# A nanobody against a Pseudoalteromonas antitoxin domain

The surface covered by this nanobody consisted mainly of a helical stretch and the loop that follows it, where aromatic and aliphatic side chains mingled with polar ones. It belonged to an antitoxin Xre/MbcA/ParS toxin-binding domain-containing protein from Pseudoalteromonas, of which the sequence may represent one domain.

Target: MKSSGVYAFASLMGWDMATVANALGTTSATLSRCKSKSLSSQTSEHAIEVARLSMVGINYFGNIENWNAWLNTAHIQFNSRAPRLVLNSIRGRELIKNVIKQLQYGFTA

Starting nanobody: EVQLVESGGGTVQPGGSLRLSCEVSGTISSIFRMGWDRQAPGKQRELVATIYRNGVTDYADSVKGRFAISRDKDKNTVYLEMNNLKPEDTAVYYCDVVLPARSLSEPYQSWGQGTQVTVSS

Predicted structure:
Amino acid sequence: MKSSGVYAFASLMGWDMATVANALGTTSATLSRCKSKSLSSQTSEHAIEVARLSMVGINYFGNIENWNAWLNTAHIQFNSRAPRLVLNSIRGRELIKNVIKQLQYGFTA
Amino acid sequence: EVQLVESGGGTVQPGGSLRLSCEVSGTISSIFRMGWDRQAPGKQRELVATIYRNGVTDYADSVKGRFAISRDKDKNTVYLEMNNLKPEDTAVYYCDVVLPARSLSEPYQSWGQGTQVTVSS
């Protein structure tokens, strides 16, 4: 994946580059050094997974604005932390998927 | 700009009940989530109960079965029914709302000024 794709995603989502870098498990400096170049295989994989997760979230919450609000708000299911803080890990993204699934099916009391 | 006004706090004996109310007003489009936080002296603020626009609720383990959150869709008002209150429930209770956010850099959550709940023997 080219770094320009990350910039386009950030623009679409309304995320600053620090937020995008954190979600991808890298730094703004690393992304800046890759300007106009291809991302590493690992960073490209993270970017694809964050984008896939975002499409799930946008679909469930109805729009980008609701998805952003949910990501940046503390929730009981995340130990009173914001889900955006766990975007950079496989386990964190799985927790997000599972919480959305639970909300979709109404399993909570 | 959004304004939140809490009411219903007070002092009760252990085992007692209180009903908190929070009325939300101002320039708002659609409230995504409403909720109640609390902060006891010397403690960090903690999320107590939340209710989403679709009606799904969630509660901190320490209050499950004793507290119930509900909302009046017509008035943008959220309530917290607190039953079987314990001394450890003593705190300032804050209403919160979460609004849709165009970016992660925009303000998306607002809190009220809080209402004191005291449970004393």

Every structure and every effect on binding described here came from computation, not experiment. A script chose the swaps, and each mutant was built from and compared with the best design so far, the incumbent. Numbering runs sequentially along each chain rather than by an antibody scheme, and residues belong to the binder unless assigned to the target.

## Y52→D + P100→E

Y52 in CDR2 lay against target W70, H75 and L103 and hydrogen-bonded to that histidine, while P100 in CDR3 touched target E65. After these swaps, the binder was predicted to bind more loosely. It could not be placed reliably. Losing the aromatic ring, or bringing an acid near target E65, may have been responsible.

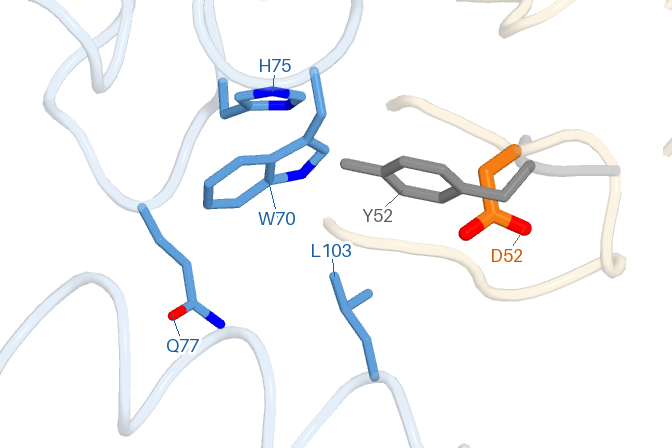
Y52→D with target W70, H75, Q77 and L103; close-ups show the old side chain gray, the new one orange and target residues blue. In every panel, a dashed line is a polar contact in that particular model; a bond that most other predictions lack is treated as absent in the text.

## R33→A + L104→V

R33 in CDR1 hydrogen-bonded to target H75 and the backbone of target A74. L104 in CDR3 rested on target W15, T19, N68 and N72. Introduced into the incumbent, the pair produced a large predicted loss in binding. No dependable pose emerged, and either shortened side chain could have left a gap.

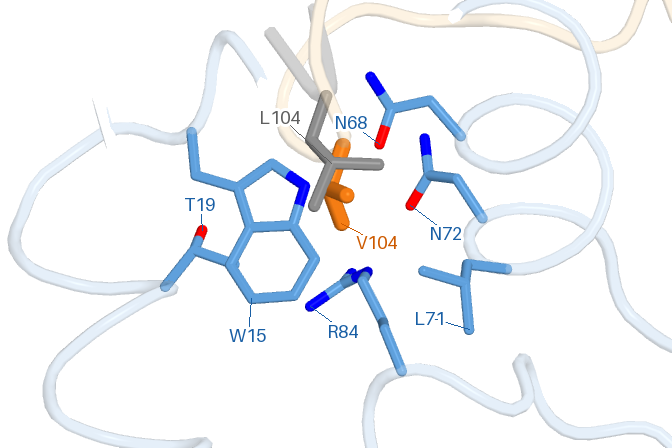
L104→V with target W15, T19, N68, L71, N72 and R84.

## R33→S + N54→G + Y108→G

Besides R33, this mutant replaced N54 in CDR2, hydrogen-bonded to target Y60, and Y108 in CDR3, which covered target N72 and T73 and bonded to the former's backbone. It showed reduced predicted binding. Its placement was uncertain, perhaps because several contacts were stripped away together.

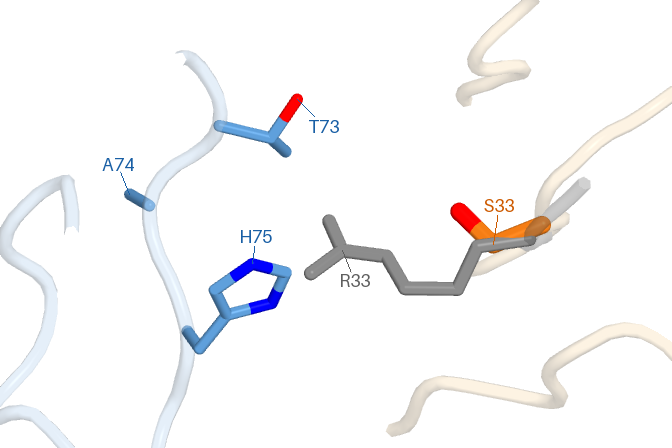
R33→S with target T73, A74 and H75.

## R33→L + Q109→R

R33 bonded to the target loop at A74 and H75, whereas Q109 in CDR3 only grazed target T73. Judged against the incumbent, this mutant's modelled hold was firmer, and both swaps were carried forward.

L33 merely brushed target T73 and H75, and R109 had no stable partner. F32 gained contact with target A69, while Y52 parted from target H75. These changes did not readily explain the gain, but the arginine's hydrogen bonds were evidently dispensable.

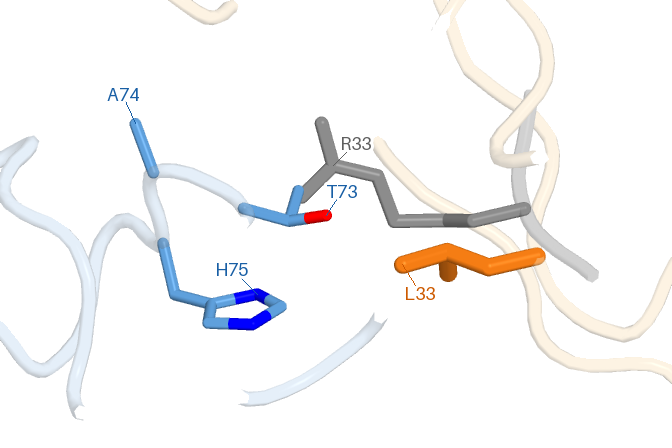
R33→L with target T73, A74 and H75.

## Y52→F + L104→V

Y52 now hydrogen-bonded to target W70 and touched target L103, while L104 lay among target W15, T19, N68, L71 and R84. After these swaps, the binder was expected to bind far more loosely. No trustworthy complex was obtained. The missing tyrosine hydroxyl and the valine were both plausible causes.

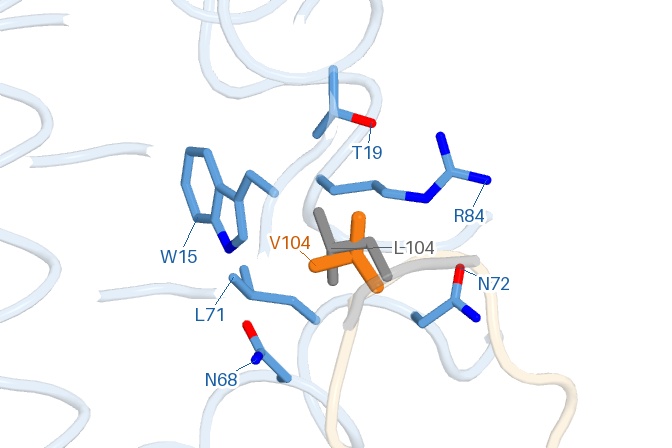
L104→V with target W15, T19, N68, L71, N72 and R84.

## N54→G + A101→P + Y108→S

N54 bonded to target Y60, A101 in CDR3 paired backbone to backbone with target E65, and Y108 covered target N72 and T73. Together the swaps produced a large loss in computed binding. The pose was unresolved. Proline lacks an amide hydrogen and may have broken the backbone pairing, although the other swaps also removed bonding groups.

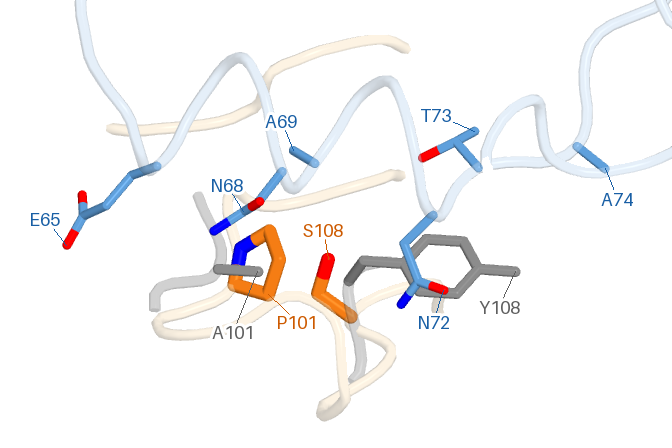
A101→P and Y108→S with target E65, N68, A69, N72 and T73.

## P100→Y + Y108→D

P100 sat against target E65, and Y108 against target N72 and T73. The mutant showed greatly reduced predicted binding. With no reliable pose, the cause remained open, though removing proline may have loosened CDR3.

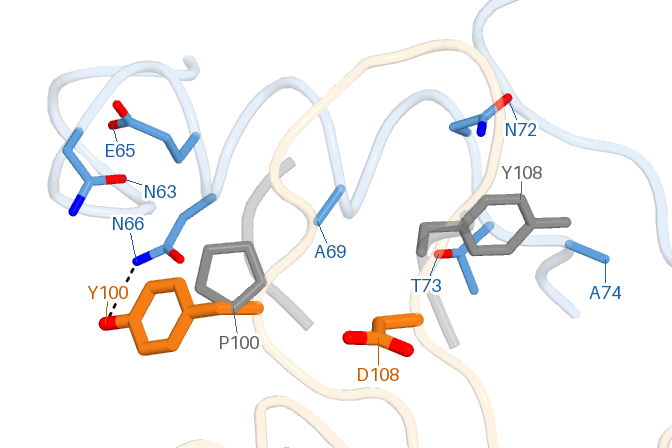
P100→Y and Y108→D with target E65, N66, A69, N72 and T73.

## F32→N + D58→W + Y108→L

F32 in CDR1 nestled among target F61, N66, A69 and W70. D58 in CDR2 touched target I76 and Q77, and Y108 still bonded to target N72. Against the incumbent, the mutant's predicted hold was looser.

W58 extended its reach to target Q102 and L103, but N32 retained only target F61, and L108 made no lasting contact. The tryptophan's extra surface apparently failed to offset those losses.

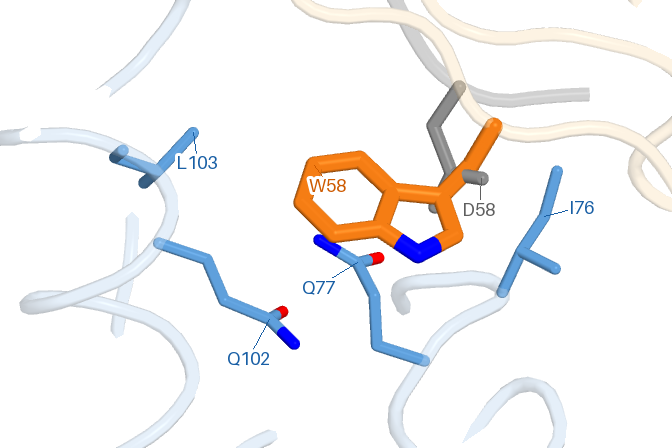
D58→W with target I76, Q77, Q102 and L103.

## F32→Y + L99→K

F32 occupied the largely nonpolar patch around target F61 and W70, while L99 in CDR3 skimmed target A69. After these swaps, the binder was predicted to bind much more loosely.

Y32 hydrogen-bonded to the backbone of target W70 but lost target N66 and A69, and Y52 stopped resting on that tryptophan. K99 remained peripheral. Accommodating the hydroxyl may have disturbed the aromatic cluster, though a cost from lysine could not be excluded.

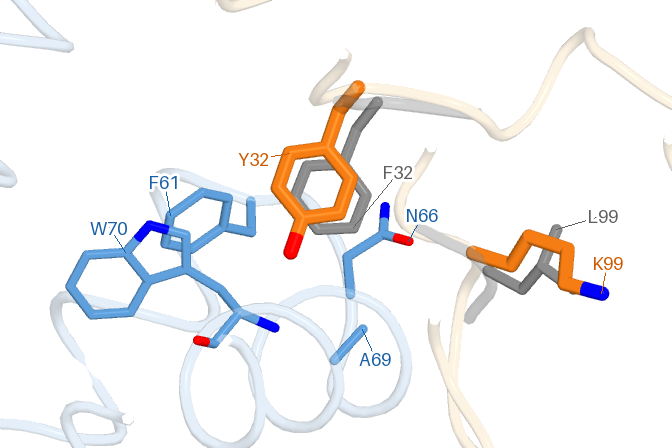
F32→Y and L99→K with target F61, N66, A69 and W70.

## D58→V + Y108→N

D58 lay against target I76 and Q77, and Y108 spanned target N72 and T73. Introduced into the incumbent, the pair produced a predicted gain in binding and was retained.

V58 kept the same neighbours, plausibly suiting the isoleucine better than a charged group had. N108 hydrogen-bonded to target N72, T73 and the backbone of target A69. A101 also reached target N68, and the E106 backbone bonded to target N72. The compact amide may have let CDR3 settle closer, but neither swap was tested alone.

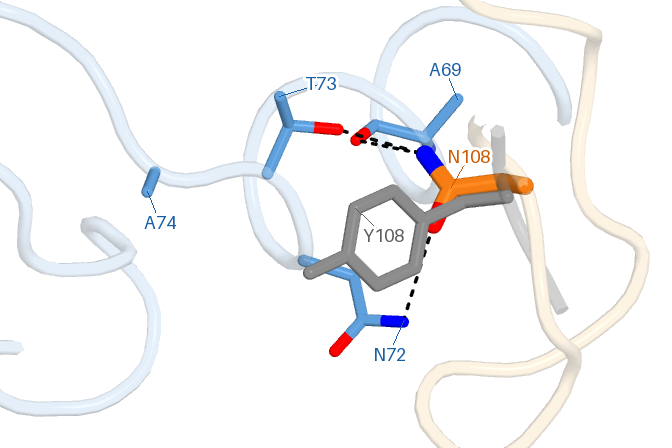
Y108→N with target A69, N72, T73 and A74.

## F32→L + S103→Y

F32 contacted target F61, N66, A69 and W70, while S103 in CDR3 lay at the fringe of target G14 and N68. The mutant showed essentially unchanged predicted binding, and the incumbent stayed.

L32 preserved all of phenylalanine's partners, and Y103 leaned on target G14. Backbone bonds appeared from R102 to target N68 and from L104 to target G14. Nonpolar bulk thus seemed sufficient at position 32, unless tyrosine masked a cost.

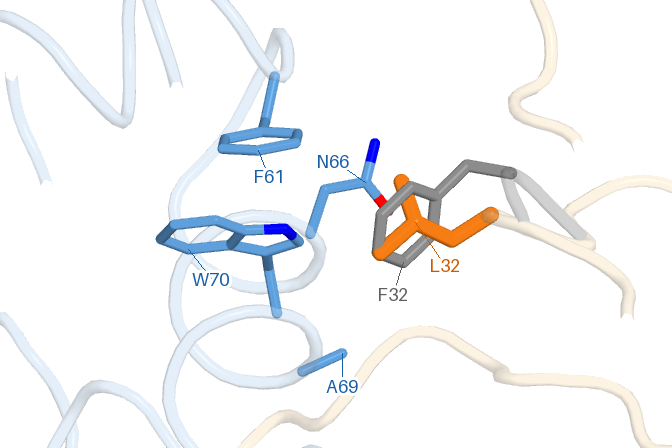
F32→L with target F61, N66, A69 and W70.

## L33→A + L104→V

L33 only brushed target H75, whereas L104 fitted among target W15, T19, N68, L71 and R84. Relative to the incumbent, the mutant's modelled hold was far looser.

A33 had no persistent contact, V104 lost target N68, and Y52 lost its bond to target W70. Every mutant containing V104 had fared badly, suggesting that a side chain branched so near the backbone fitted poorly, although it always came with another swap.

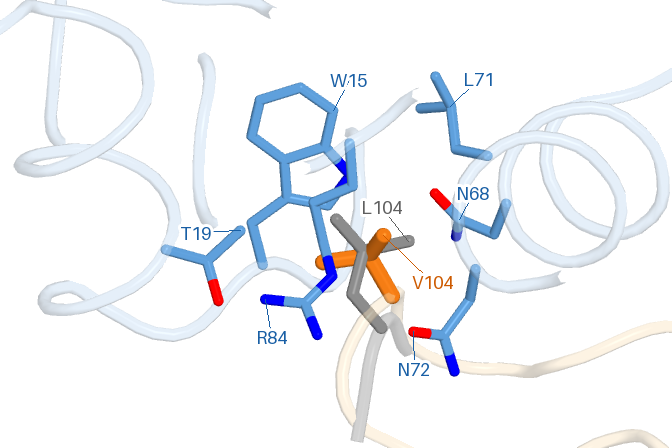
L104→V with target W15, T19, N68, L71, N72 and R84.

## V98→Q + N108→Y

V98 in CDR3 lightly touched target A69 and T73, beside the hydrogen bonds of N108. After these swaps, the binder was expected to bind more loosely.

Q98 pressed against target A69 and W70, and F32 lost both. Y108 bonded to target N72 but not to the backbone of target A69. Glutamine may have crowded out phenylalanine, and the restored tyrosine may have added to the cost.

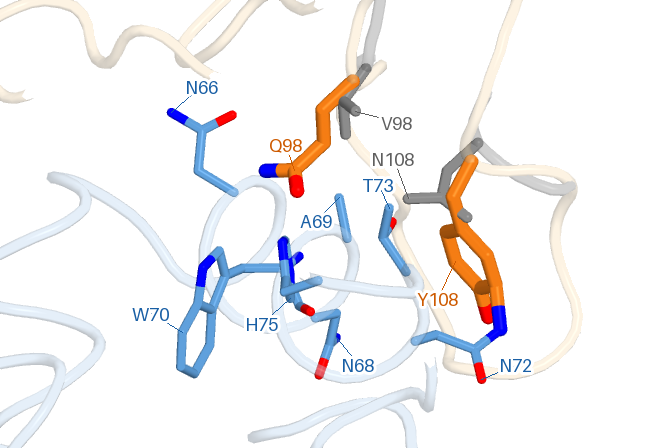
V98→Q and N108→Y with target N66, N68, A69, W70, N72 and T73.

## R53→N + L104→P + S105→T

R53 in CDR2 and S105 in CDR3 had no stable partners. L104 lay in the patch around target W15 and L71, its backbone bonded to target N72. The swaps produced a gain in computed binding, and this mutant became the incumbent.

P104 kept target W15, N68, L71 and R84, and its backbone now bonded to that arginine, which T105 also touched. N53 grazed target N66. The R102 backbone bonded to target N68, while N108 released target T73. Proline may have fixed a favorable loop shape that valine could not, though its contribution was not isolated.

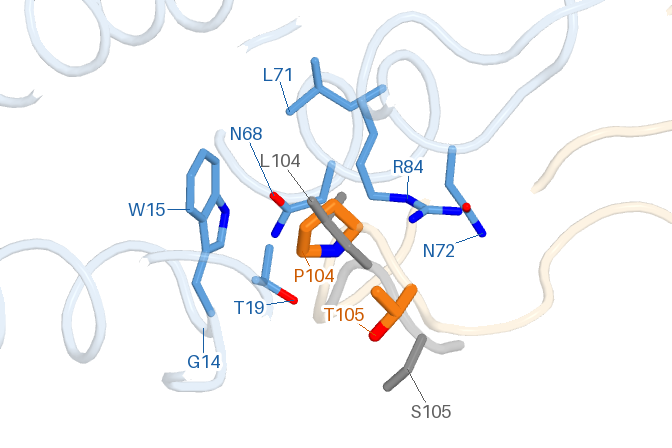
L104→P and S105→T with target W15, T19, N68, L71, N72 and R84.

## F32→V + Y52→K

F32 and Y52 both rested on target F61 and W70, with Y52 also bonding to the tryptophan. The mutant showed sharply reduced predicted binding. It had no credible pose, probably because a small side chain and a charged one could not replace the rings covering this patch.

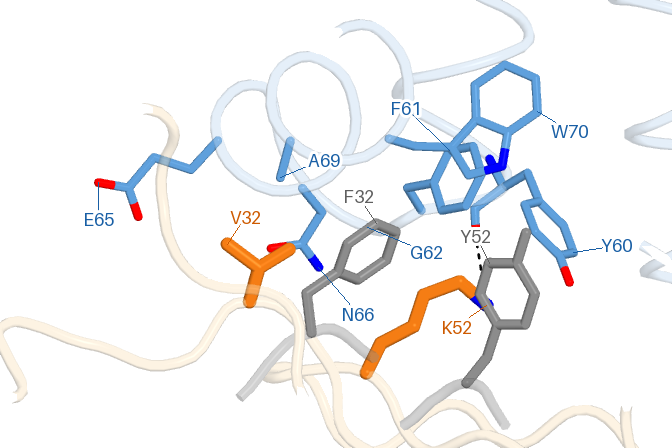
F32→V and Y52→K with target Y60, F61, N66, A69 and W70.

## N53→G + N108→T

N53 grazed target N66, and N108 touched target A69 and bonded to its backbone. Judged against the incumbent, the mutant's predicted hold was neither firmer nor looser, and it was not adopted. G53 made no lasting contact and T108 only skimmed target A69, so the asparagine's bond appeared dispensable in this setting.

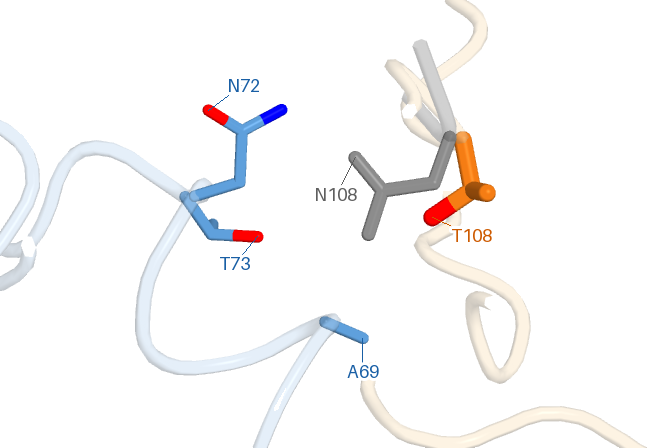
N108→T with target A69, N72 and T73.

## Y52→D + V58→N + V98→D

Y52 covered target F61, W70 and L103, V58 met target I76 and Q77, and V98 bordered target A69 and T73. After these swaps, the binder was predicted to bind far more loosely. It could not be positioned with confidence. Burying polar and charged groups against largely nonpolar partners was a plausible cause.

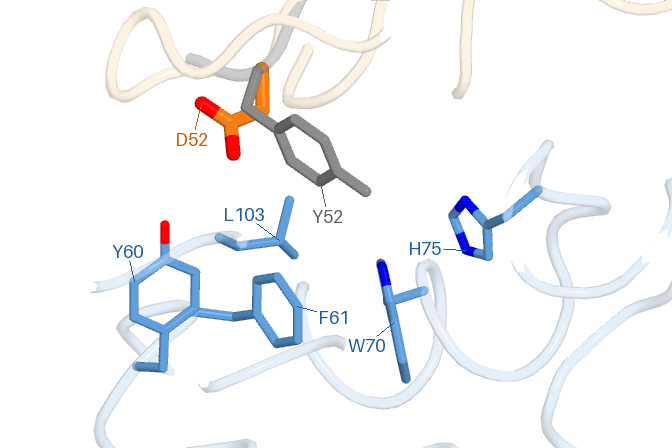
Y52→D, laid onto the earlier design's pose, with target Y60, F61, W70, H75 and L103.

## F32→Y + P104→D

F32 sat in the patch around target F61 and W70, and P104 in that around target W15 and L71. Introduced into the incumbent, the pair produced a large predicted loss in binding.

The pose shifted. Y32 touched only target Y60 and F61, and Y52 again slipped off target W70. D104 left proline's partners, bonded to target T19 and came near the like charge of target D16. Charge repulsion and an ill-fitting hydroxyl may both have contributed.

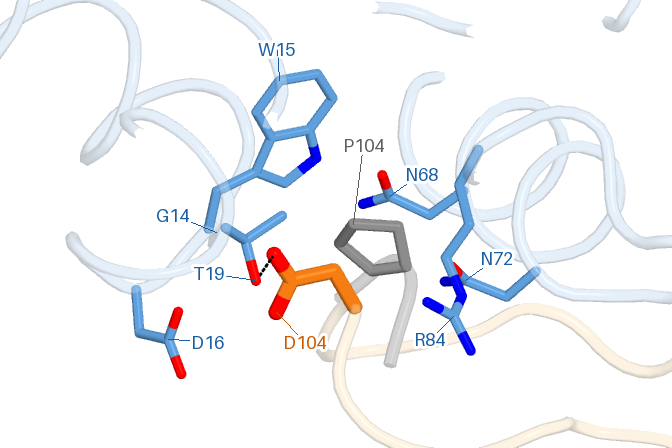
P104→D with target G14, W15, D16, T19, N68, N72 and R84.

## What the target asked of a binder

The best design carried R33→L + R53→N + D58→V + L104→P + S105→T + Y108→N + Q109→R. It was predicted to bind far better than the start, with a confidently modelled interface.

Final nanobody: EVQLVESGGGTVQPGGSLRLSCEVSGTISSIFLMGWDRQAPGKQRELVATIYNNGVTVYADSVKGRFAISRDKDKNTVYLEMNNLKPEDTAVYYCDVVLPARSPTEPNRSWGQGTQVTVSS

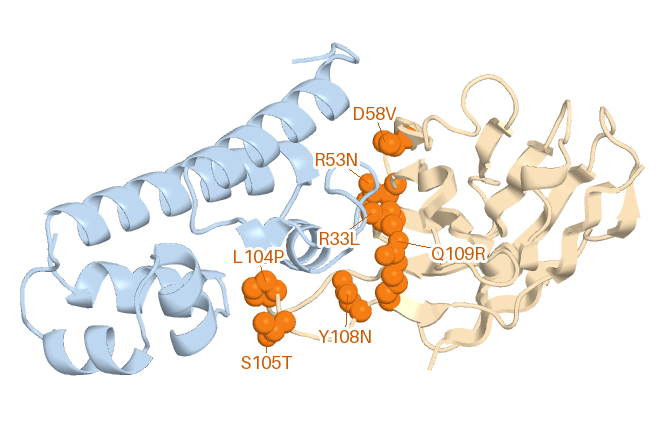
The whole final complex, with the target pale blue, the binder pale orange and side chains that differ from the start as orange spheres.

The predictions favored nonpolar cover for target F61 and W70: phenylalanine or leucine at position 32, and tyrosine, with its added hydrogen bond, at 52. They also favored proline, or earlier leucine, at 104 against target W15 and L71, with T105 beside target R84. Valine suited position 58 by target I76, and N54 supplied a bond to target Y60.

Between the nonpolar patches, the favored CDR3 kept P100 and used the backbones of A101, R102 and E106 to bond to target E65, N68 and N72. A compact polar residue, asparagine or threonine, served at 108, and R109 ultimately reached the backbone of target A74. Positions 53 and 103 appeared tolerant.

The predictions disfavored mutants that replaced Y52 or P100, or that carried tyrosine, asparagine or valine at 32, glutamine or aspartate at 98, proline at 101, or valine or aspartate at 104. Because swaps always came in combination, these preferences remained inferences about individual positions.